# A nanobody against a Micrococcales esterase-like protein

The target is a phospholipase/carboxylesterase/thioesterase domain-containing protein from Micrococcales.

Target sequence: MTELSIDPELVVWSAEPEARHQHPLVVVMHGRGADEHDLAGLFPLLPAGFVYASLRAPHPAGPGFAWFDDTVEAPGDPRLASADAMADAVLAWLRRLPWQPTTVGALGFSQGGAMAAHLLRQGQGIVSFAVNMSGFAVSGSHPADAALAAAPPPAYWGRGSADPLFFPELVHRSETWLSRHTTLTSAVYPGLGHSVSDEMLRDVVDFLEARL

Starting nanobody: EVQLVESGGGLVQPGGSLRLSCAASGFFVILWNMYWVRQAPGKGLEWVSEIRWLSSNTKYPQSVRGRFTISRDNAKNTLYLQMNSLRPEDTAVYYCAKDPTENFPDYVDLEDLVRGQGTLVTVSS

Modelled complex:
Amino acid sequence: MTELSIDPELVVWSAEPEARHQHPLVVVMHGRGADEHDLAGLFPLLPAGFVYASLRAPHPAGPGFAWFDDTVEAPGDPRLASADAMADAVLAWLRRLPWQPTTVGALGFSQGGAMAAHLLRQGQGIVSFAVNMSGFAVSGSHPADAALAAAPPPAYWGRGSADPLFFPELVHRSETWLSRHTTLTSAVYPGLGHSVSDEMLRDVVDFLEARL
Amino acid sequence: EVQLVESGGGLVQPGGSLRLSCAASGFFVILWNMYWVRQAPGKGLEWVSEIRWLSSNTKYPQSVRGRFTISRDNAKNTLYLQMNSLRPEDTAVYYCAKDPTENFPDYVDLEDLVRGQGTLVTVSS
């Protein structure tokens, strides 16, 4: 049985190898069916004080890739153990970097946003802030939840009011977990569906700048 | 305010090439489905290319496939149309366009797209 892993040869970096260690790191994670190039297109618009690393998710999903296996996981409700295993793959990649970043954040869209939030849970002490664009919080009680509530890390959570993937129960679950376990900056963008608006991107940039 | 400014049109002989540019302001082109549409004299609007938000996925009608290429430069907030092997029937005013809302409906009437003033391309001997 093959273990989940992040392929280091596929990572899209915002900086050349010799400059990467000079900045705090943000790990970037795409949505279902996309790849490592999608959110990397945003790099010129994101704050230059970070180095960005866009990862390819390991599960095939149509023409692209996914963080959760669609054949076994429910949309918007992957099992906690599956999310933990995927977070461990990202953390294993981080530990194999040829330097030790002093600050690591996570940013993602949709499934990748859920992964960014979950890295606060499974990876506490390594990932210190999260940007969750149009993603959710994974169901269930996690051993790290008490510690997160006691010392909540910064997180951003933005979603569209017209996003069809956010049924009331999913909204409630995600809002409840994020508000209790993070120092949350959140916004609901009127009329926006399952996408990233210009306003959401500007708010994400402001959030990231505040981490520098 | 949203603005789209097309340039690069002109007179070219059949078989020639032109590259159109569209400078966008007031929004980030990478976050929108973007299009080139054209209007030949006395005709309605015809779409000629699409590039999807965030991705490199592009679409073309059969009439231009293999000859036209849509692209964007995210750092310059600029959309391009490379037109090769031009034919007299490609003569039209070309418009850069975007979806009217962030919701990306399944059906978009071409008349509802947000477009610029256009740039004239004339393909003639």

The site on the target comprises two helical stretches, Asp38 to Leu45 and Asp198 to Arg202, a loop running from Leu192 to Ser197, and Phe109 on a strand. Numbering is sequential along each chain, with no antibody scheme applied.

All structures and binding effects here are computed predictions, not experimental findings. Each mutant carries substitutions in the nanobody and is compared with its parent, the baseline, which is the best design so far.

## The CDR1 and CDR3 loops

What follows from changing glycine 26 to serine in CDR1 and tyrosine 107 to aspartate in CDR3?

Result: The mutant ranks higher and becomes the baseline. Residue 26 only grazes target Asp198 and Arg202 in either form, and residue 107 has no lasting contact, so the contacts do not explain the gain.

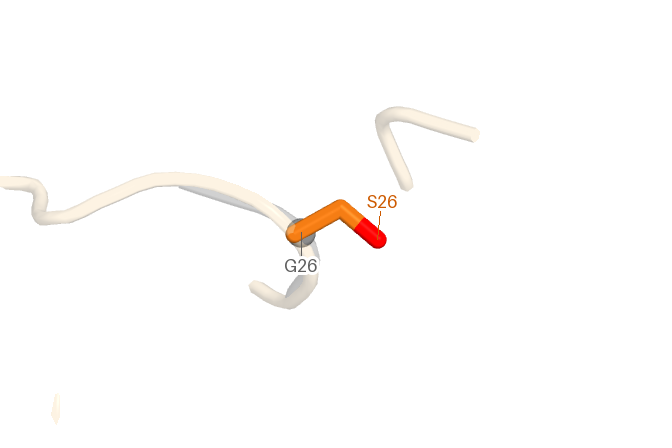
Glycine 26 to serine, with the old residue gray and the new orange; target residues, blue in close-ups, are too distant to appear here. Throughout, dashed lines are the polar contacts of just the one model drawn; the description keeps to bonds found in a majority of the models.

How about leucine 31 to threonine in CDR1?

Result: It scores below the baseline and is set aside. Leu31 rests against target Val196, Asp198 and Leu201. Threonine keeps Val196, adds Ser197 and hydrogen-bonds to Asp198, but loses Leu201. Elsewhere, binder Trp53 and Leu54 gain contacts, while Glu102 loses its backbone hydrogen bond to target Ser195. The new contacts apparently cannot replace leucine's hydrophobic reach.

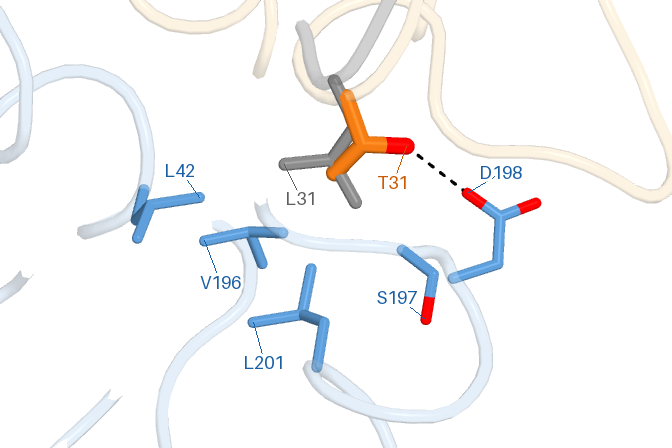
Leucine 31 to threonine, beside target Val196, Asp198 and Leu201.

What does glutamate 102 to glutamine do in CDR3?

Result: It gives a better predicted binder and is carried forward. Glutamine retains the packing against target Leu192 and Ser197 and the backbone hydrogen bond to Ser195, and adds a bond to the backbone of Val196. Its amide can donate a hydrogen bond where a carboxylate cannot, which probably explains the gain.

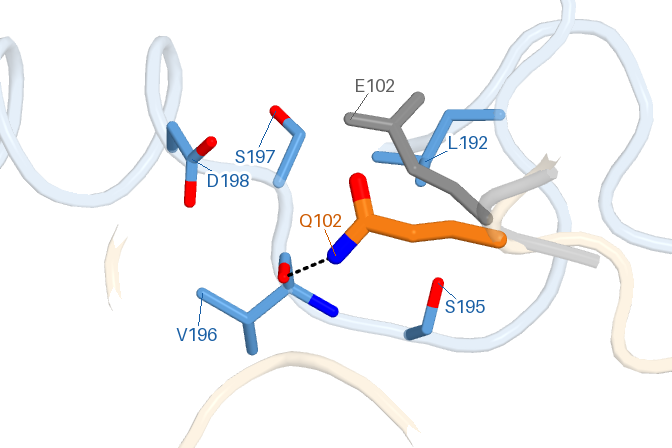
Glutamate 102 to glutamine, with target Leu192, Ser195, Val196 and Ser197.

And aspartate 99 to glycine, in the same loop?

Result: This mutant ranks lower, so Asp99 stays. Neither residue touches the target consistently. Glycine may loosen the loop, but the contacts offer no explanation.

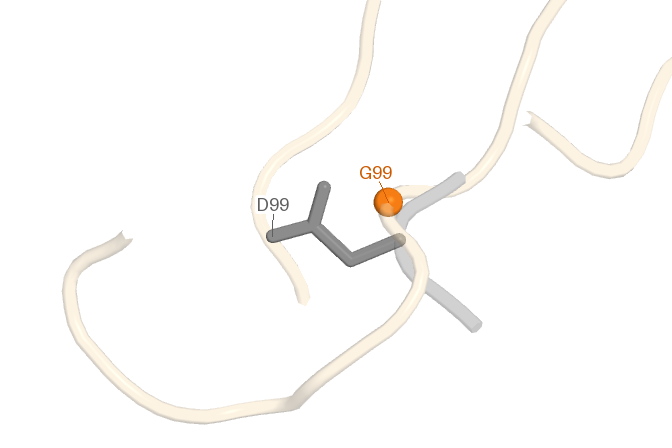
Aspartate 99 to glycine, with no target residue near enough to draw.

## Around target Ser195 and Leu45

What if serine 56 to glycine in CDR2 accompanies phenylalanine 104 to histidine and proline 105 to lysine in CDR3?

Result: The combination scores above the baseline and replaces it. Where Phe104 leans on target Ser195, histidine forms a hydrogen bond, a natural match for a polar serine. Residues 56 and 105 make no stable contact before or after. Binder Ser55 gains a backbone hydrogen bond to target Asp38, while Gln102 loses its own to Ser195. This mutant alone cannot divide the credit.

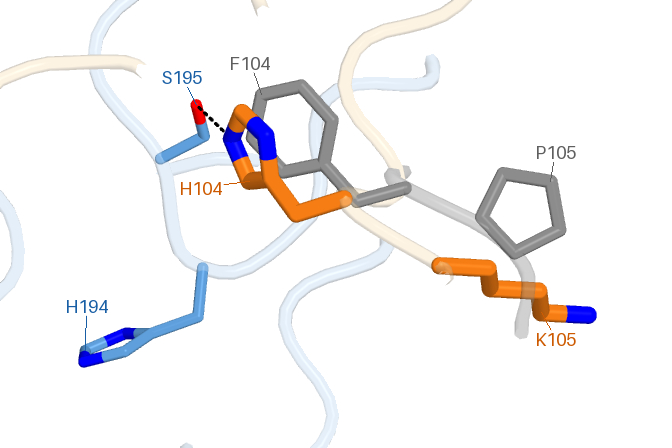
Phenylalanine 104 to histidine and proline 105 to lysine, with target His194 and Ser195.

How does phenylalanine 28 to arginine fare in CDR1?

Result: It is a poorer predicted binder and is dropped. Phe28 lies against target Leu45, Asp198, Leu201 and Arg202. Arginine preserves the backbone hydrogen bond to Asp198 but packs only against Leu45. A flexible positive side chain seems ill suited to a patch of leucines bordered by another arginine.

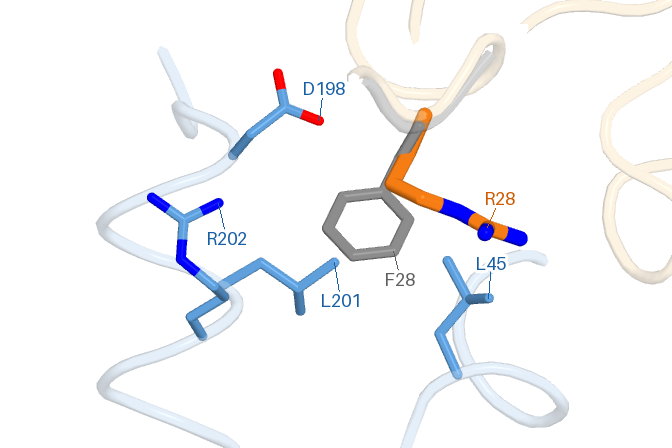
Phenylalanine 28 to arginine, among target Leu45, Asp198, Leu201 and Arg202.

What comes of changing all three CDRs, with isoleucine 30 to aspartate, tryptophan 53 to arginine and glutamine 102 to alanine?

Result: The mutant ranks far lower and is discarded, with no reliable placement on the target. In the baseline, Ile30 covers target Gly41 and Leu42, and Trp53 covers Phe109 and Ser195. Both hydrophobic side chains become charged, and alanine cannot make glutamine's bond to target Val196. Any of these changes could contribute.

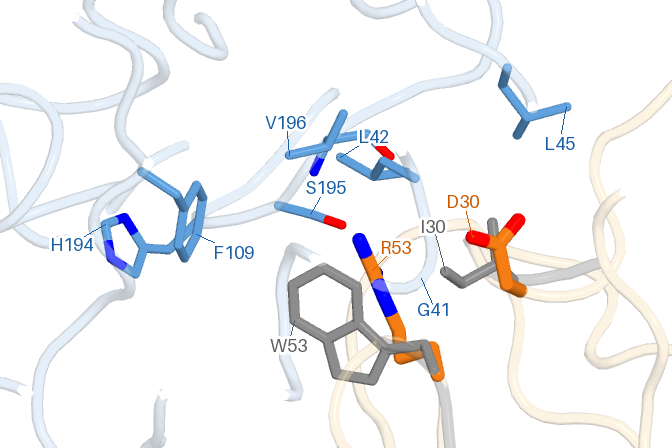
Isoleucine 30 to aspartate and tryptophan 53 to arginine, overlaid on the baseline pose near target Gly41, Leu42 and Phe109.

## CDR1 beside target Asp198

Where do leucine 31 to histidine and tryptophan 32 to lysine leave the design?

Result: It falls far below the baseline, which stands. No trustworthy pose emerges. Lysine might seem a good partner for target Asp198, to which Trp32 hydrogen-bonds, but any attraction appears insufficient when residue 31 also turns polar.

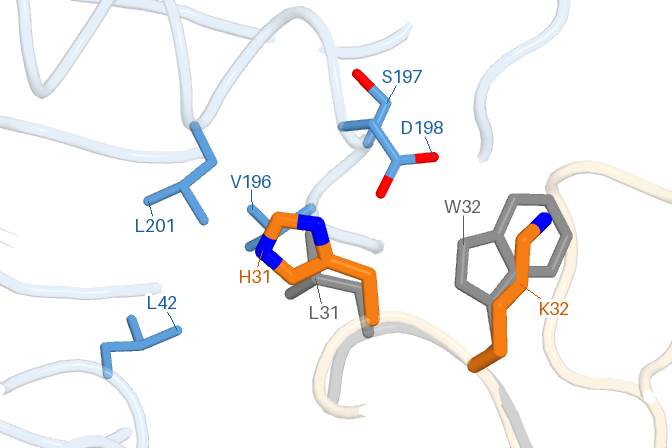
Leucine 31 to histidine and tryptophan 32 to lysine, overlaid on the baseline pose by target Val196, Asp198 and Leu201.

What about leucine 31 to arginine, with serine 55 to aspartate in CDR2?

Result: The pair ranks far lower and is not kept. Its position on the target is uncertain. Judging from the baseline, arginine would bring charge to the target's hydrophobic Val196 and Leu201, while aspartate might repel target Asp38.

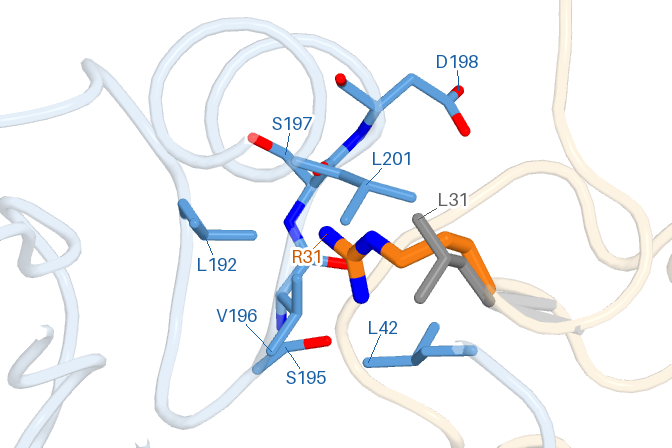
Leucine 31 to arginine, overlaid on the baseline pose near target Val196, Asp198 and Leu201.

What is the effect of tryptophan 32 to histidine?

Result: The two designs rank about level, and Trp32 remains. Histidine keeps the hydrogen bond to target Asp198 and also nestles against it. Both rings carry an NH donor, which may matter more here than size.

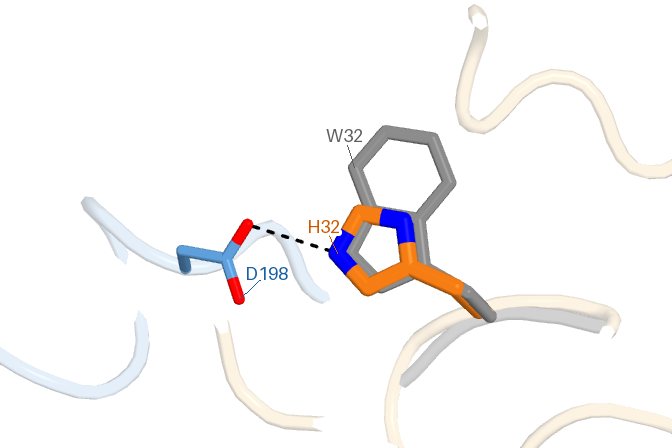
Tryptophan 32 to histidine, beside target Asp198.

How does leucine 31 to tyrosine compare?

Result: It scores far below the baseline and is rejected. Tyrosine hydrogen-bonds to target Ser195 and Asp198 but loses Leu201, and the nanobody shifts. Binder Arg52 gains a salt bridge and Trp53 a hydrogen bond to target Asp38, yet Phe28 loses its hold on target Leu45 and Asp198. The added polar bonds seem not to repay the disturbed packing.

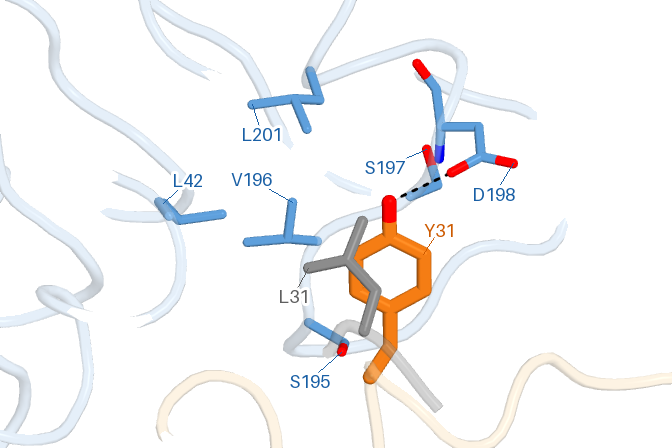
Leucine 31 to tyrosine, with target Ser195, Val196, Asp198 and Leu201.

What happens with phenylalanine 27 to arginine?

Result: The mutant is a far poorer predicted binder, so Phe27 stays. Phenylalanine merely brushes target Asp198, yet the mutant cannot be placed with confidence. So light a contact does not explain the loss; perhaps the ring supports the shape of CDR1.

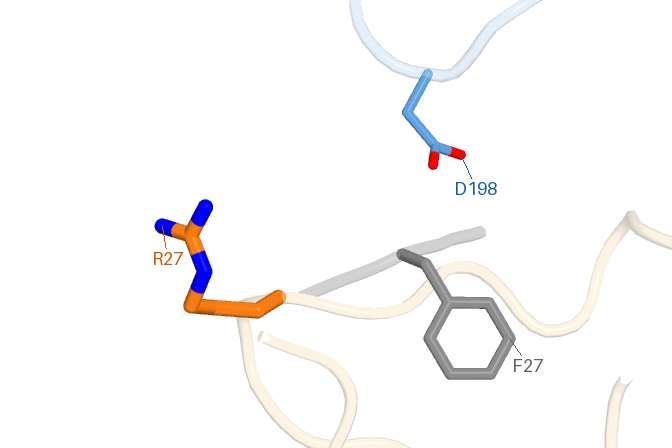
Phenylalanine 27 to arginine, overlaid on the baseline pose near target Asp198.

What do leucine 31 to tryptophan, tryptophan 32 to methionine and tryptophan 53 to asparagine do together?

Result: They rank far lower, and none is retained. Without a dependable pose, several causes remain plausible: crowding at residue 31, loss of the side-chain donor to target Asp198, and loss of the ring against target Phe109.

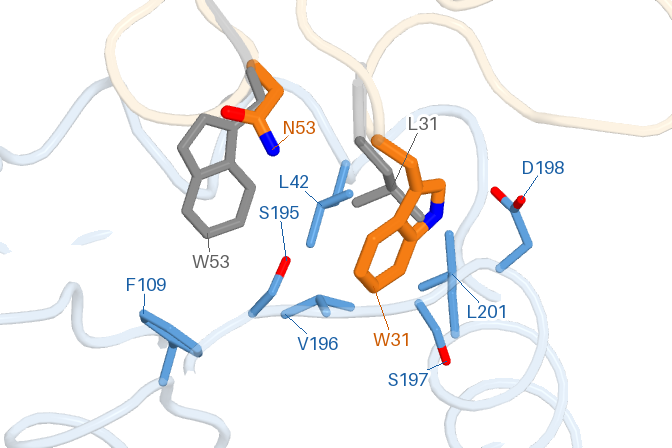
Leucine 31 to tryptophan and tryptophan 53 to asparagine, overlaid on the baseline pose by target Phe109, Val196 and Leu201.

And phenylalanine 28 to proline, with isoleucine 30 to methionine and serine 55 to glycine?

Result: The baseline ranks far above this mutant and holds. No convincing complex is predicted. Proline removes both the aromatic ring and the backbone NH, threatening the packing and the bond to target Asp198. The other substitutions could disturb contacts with target Gly41, Leu42 and Asp38.

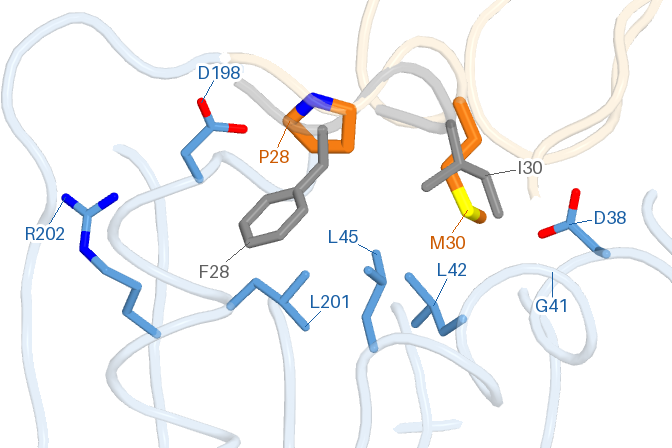
Phenylalanine 28 to proline and isoleucine 30 to methionine, with target Gly41, Leu42, Leu45 and Asp198.

What if serine 55 to glycine is paired with phenylalanine 28 to leucine?

Result: This pair scores far below the baseline and is dropped. Both backbone hydrogen bonds survive, but leucine packs only against target Leu45 and Asp198, missing Leu201 and Arg202. Binder Asn74, in the framework, also loses its bond to the backbone of target Gly41. Reduced coverage is a plausible cause, although glycine's effect is not separated.

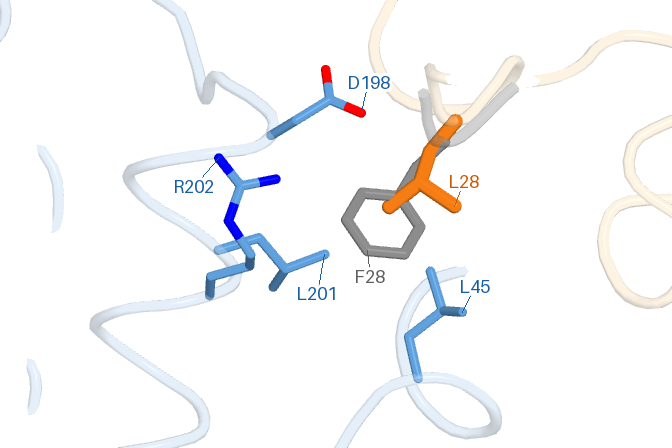
Phenylalanine 28 to leucine, with target Leu45, Asp198, Leu201 and Arg202.

## From target Ser195 to Leu201

What does the CDR3 reversal, histidine 104 to phenylalanine, show?

Result: It ranks lower, so His104 is kept. Phenylalanine only skims target Ser195, without histidine's hydrogen bond. Binder Gln102 and Asn103 gain bonds to the target loop, while Ser55 and Asn74 lose theirs to target Asp38 and Gly41. This single substitution supports a contribution from histidine itself to the earlier gain.

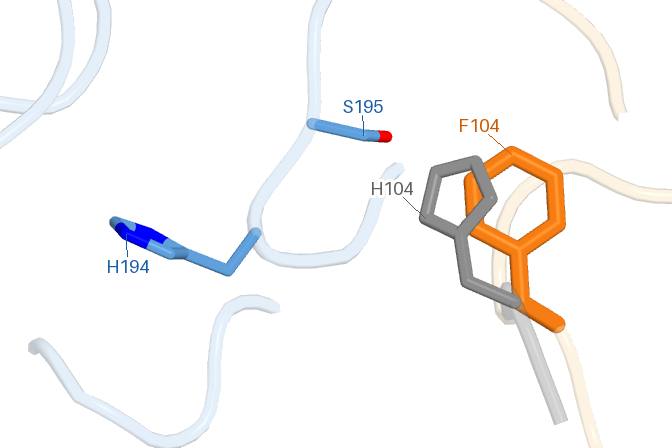
Histidine 104 to phenylalanine, beside target His194 and Ser195.

Where does leucine 31 to phenylalanine, in CDR1, rank?

Result: It ranks far lower, and leucine stays. The ring keeps target Val196 and Leu201 and adds Leu42 and Ser197, but leaves Asp198. Binder Trp32 and Ser55 lose their hydrogen bonds, and Leu54 loses contact with target Leu42. Hydrophobicity alone seems insufficient: the side chain must also fit its neighbours.

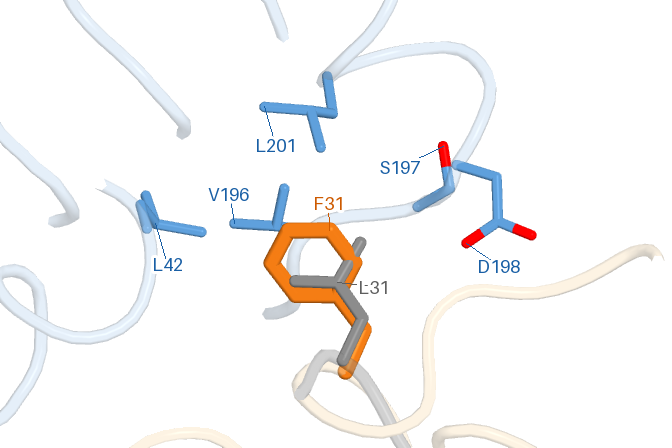
Leucine 31 to phenylalanine, among target Leu42, Val196, Asp198 and Leu201.

## The whole interface

The best design combines glycine 26 to serine, serine 56 to glycine, glutamate 102 to glutamine, phenylalanine 104 to histidine, proline 105 to lysine and tyrosine 107 to aspartate. It ranks far above the start, with a confidently predicted interface.

Final nanobody: EVQLVESGGGLVQPGGSLRLSCAASSFFVILWNMYWVRQAPGKGLEWVSEIRWLSGNTKYPQSVRGRFTISRDNAKNTLYLQMNSLRPEDTAVYYCAKDPTQNHKDDVDLEDLVRGQGTLVTVSS

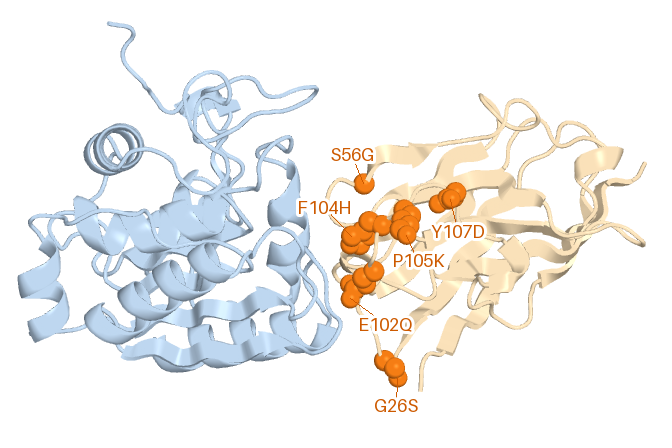
The final complex, with the target pale blue, the nanobody pale orange and the substituted side chains as orange spheres.

The predictions favor a closely fitted hydrophobic core in the binder: aromatic Phe28 spanning target Leu45, Leu201 and Arg202, and medium-sized, aliphatic Leu31 against target Val196 and Leu201. Binder Ile30, Trp53 and Leu54 extend the packing over target Leu42, Phe109 and Leu39, though none is tested alone.

Around this core they favor hydrogen-bonding side chains: tryptophan or histidine at 32 for target Asp198, glutamine at 102 for the Val196 backbone, and histidine at 104 for Ser195. They disfavor polar, charged or aromatic residues at 31 and loss of the ring at 28. They also disfavor arginine at 27 and glycine at 99, even though those positions have little or no contact with the target.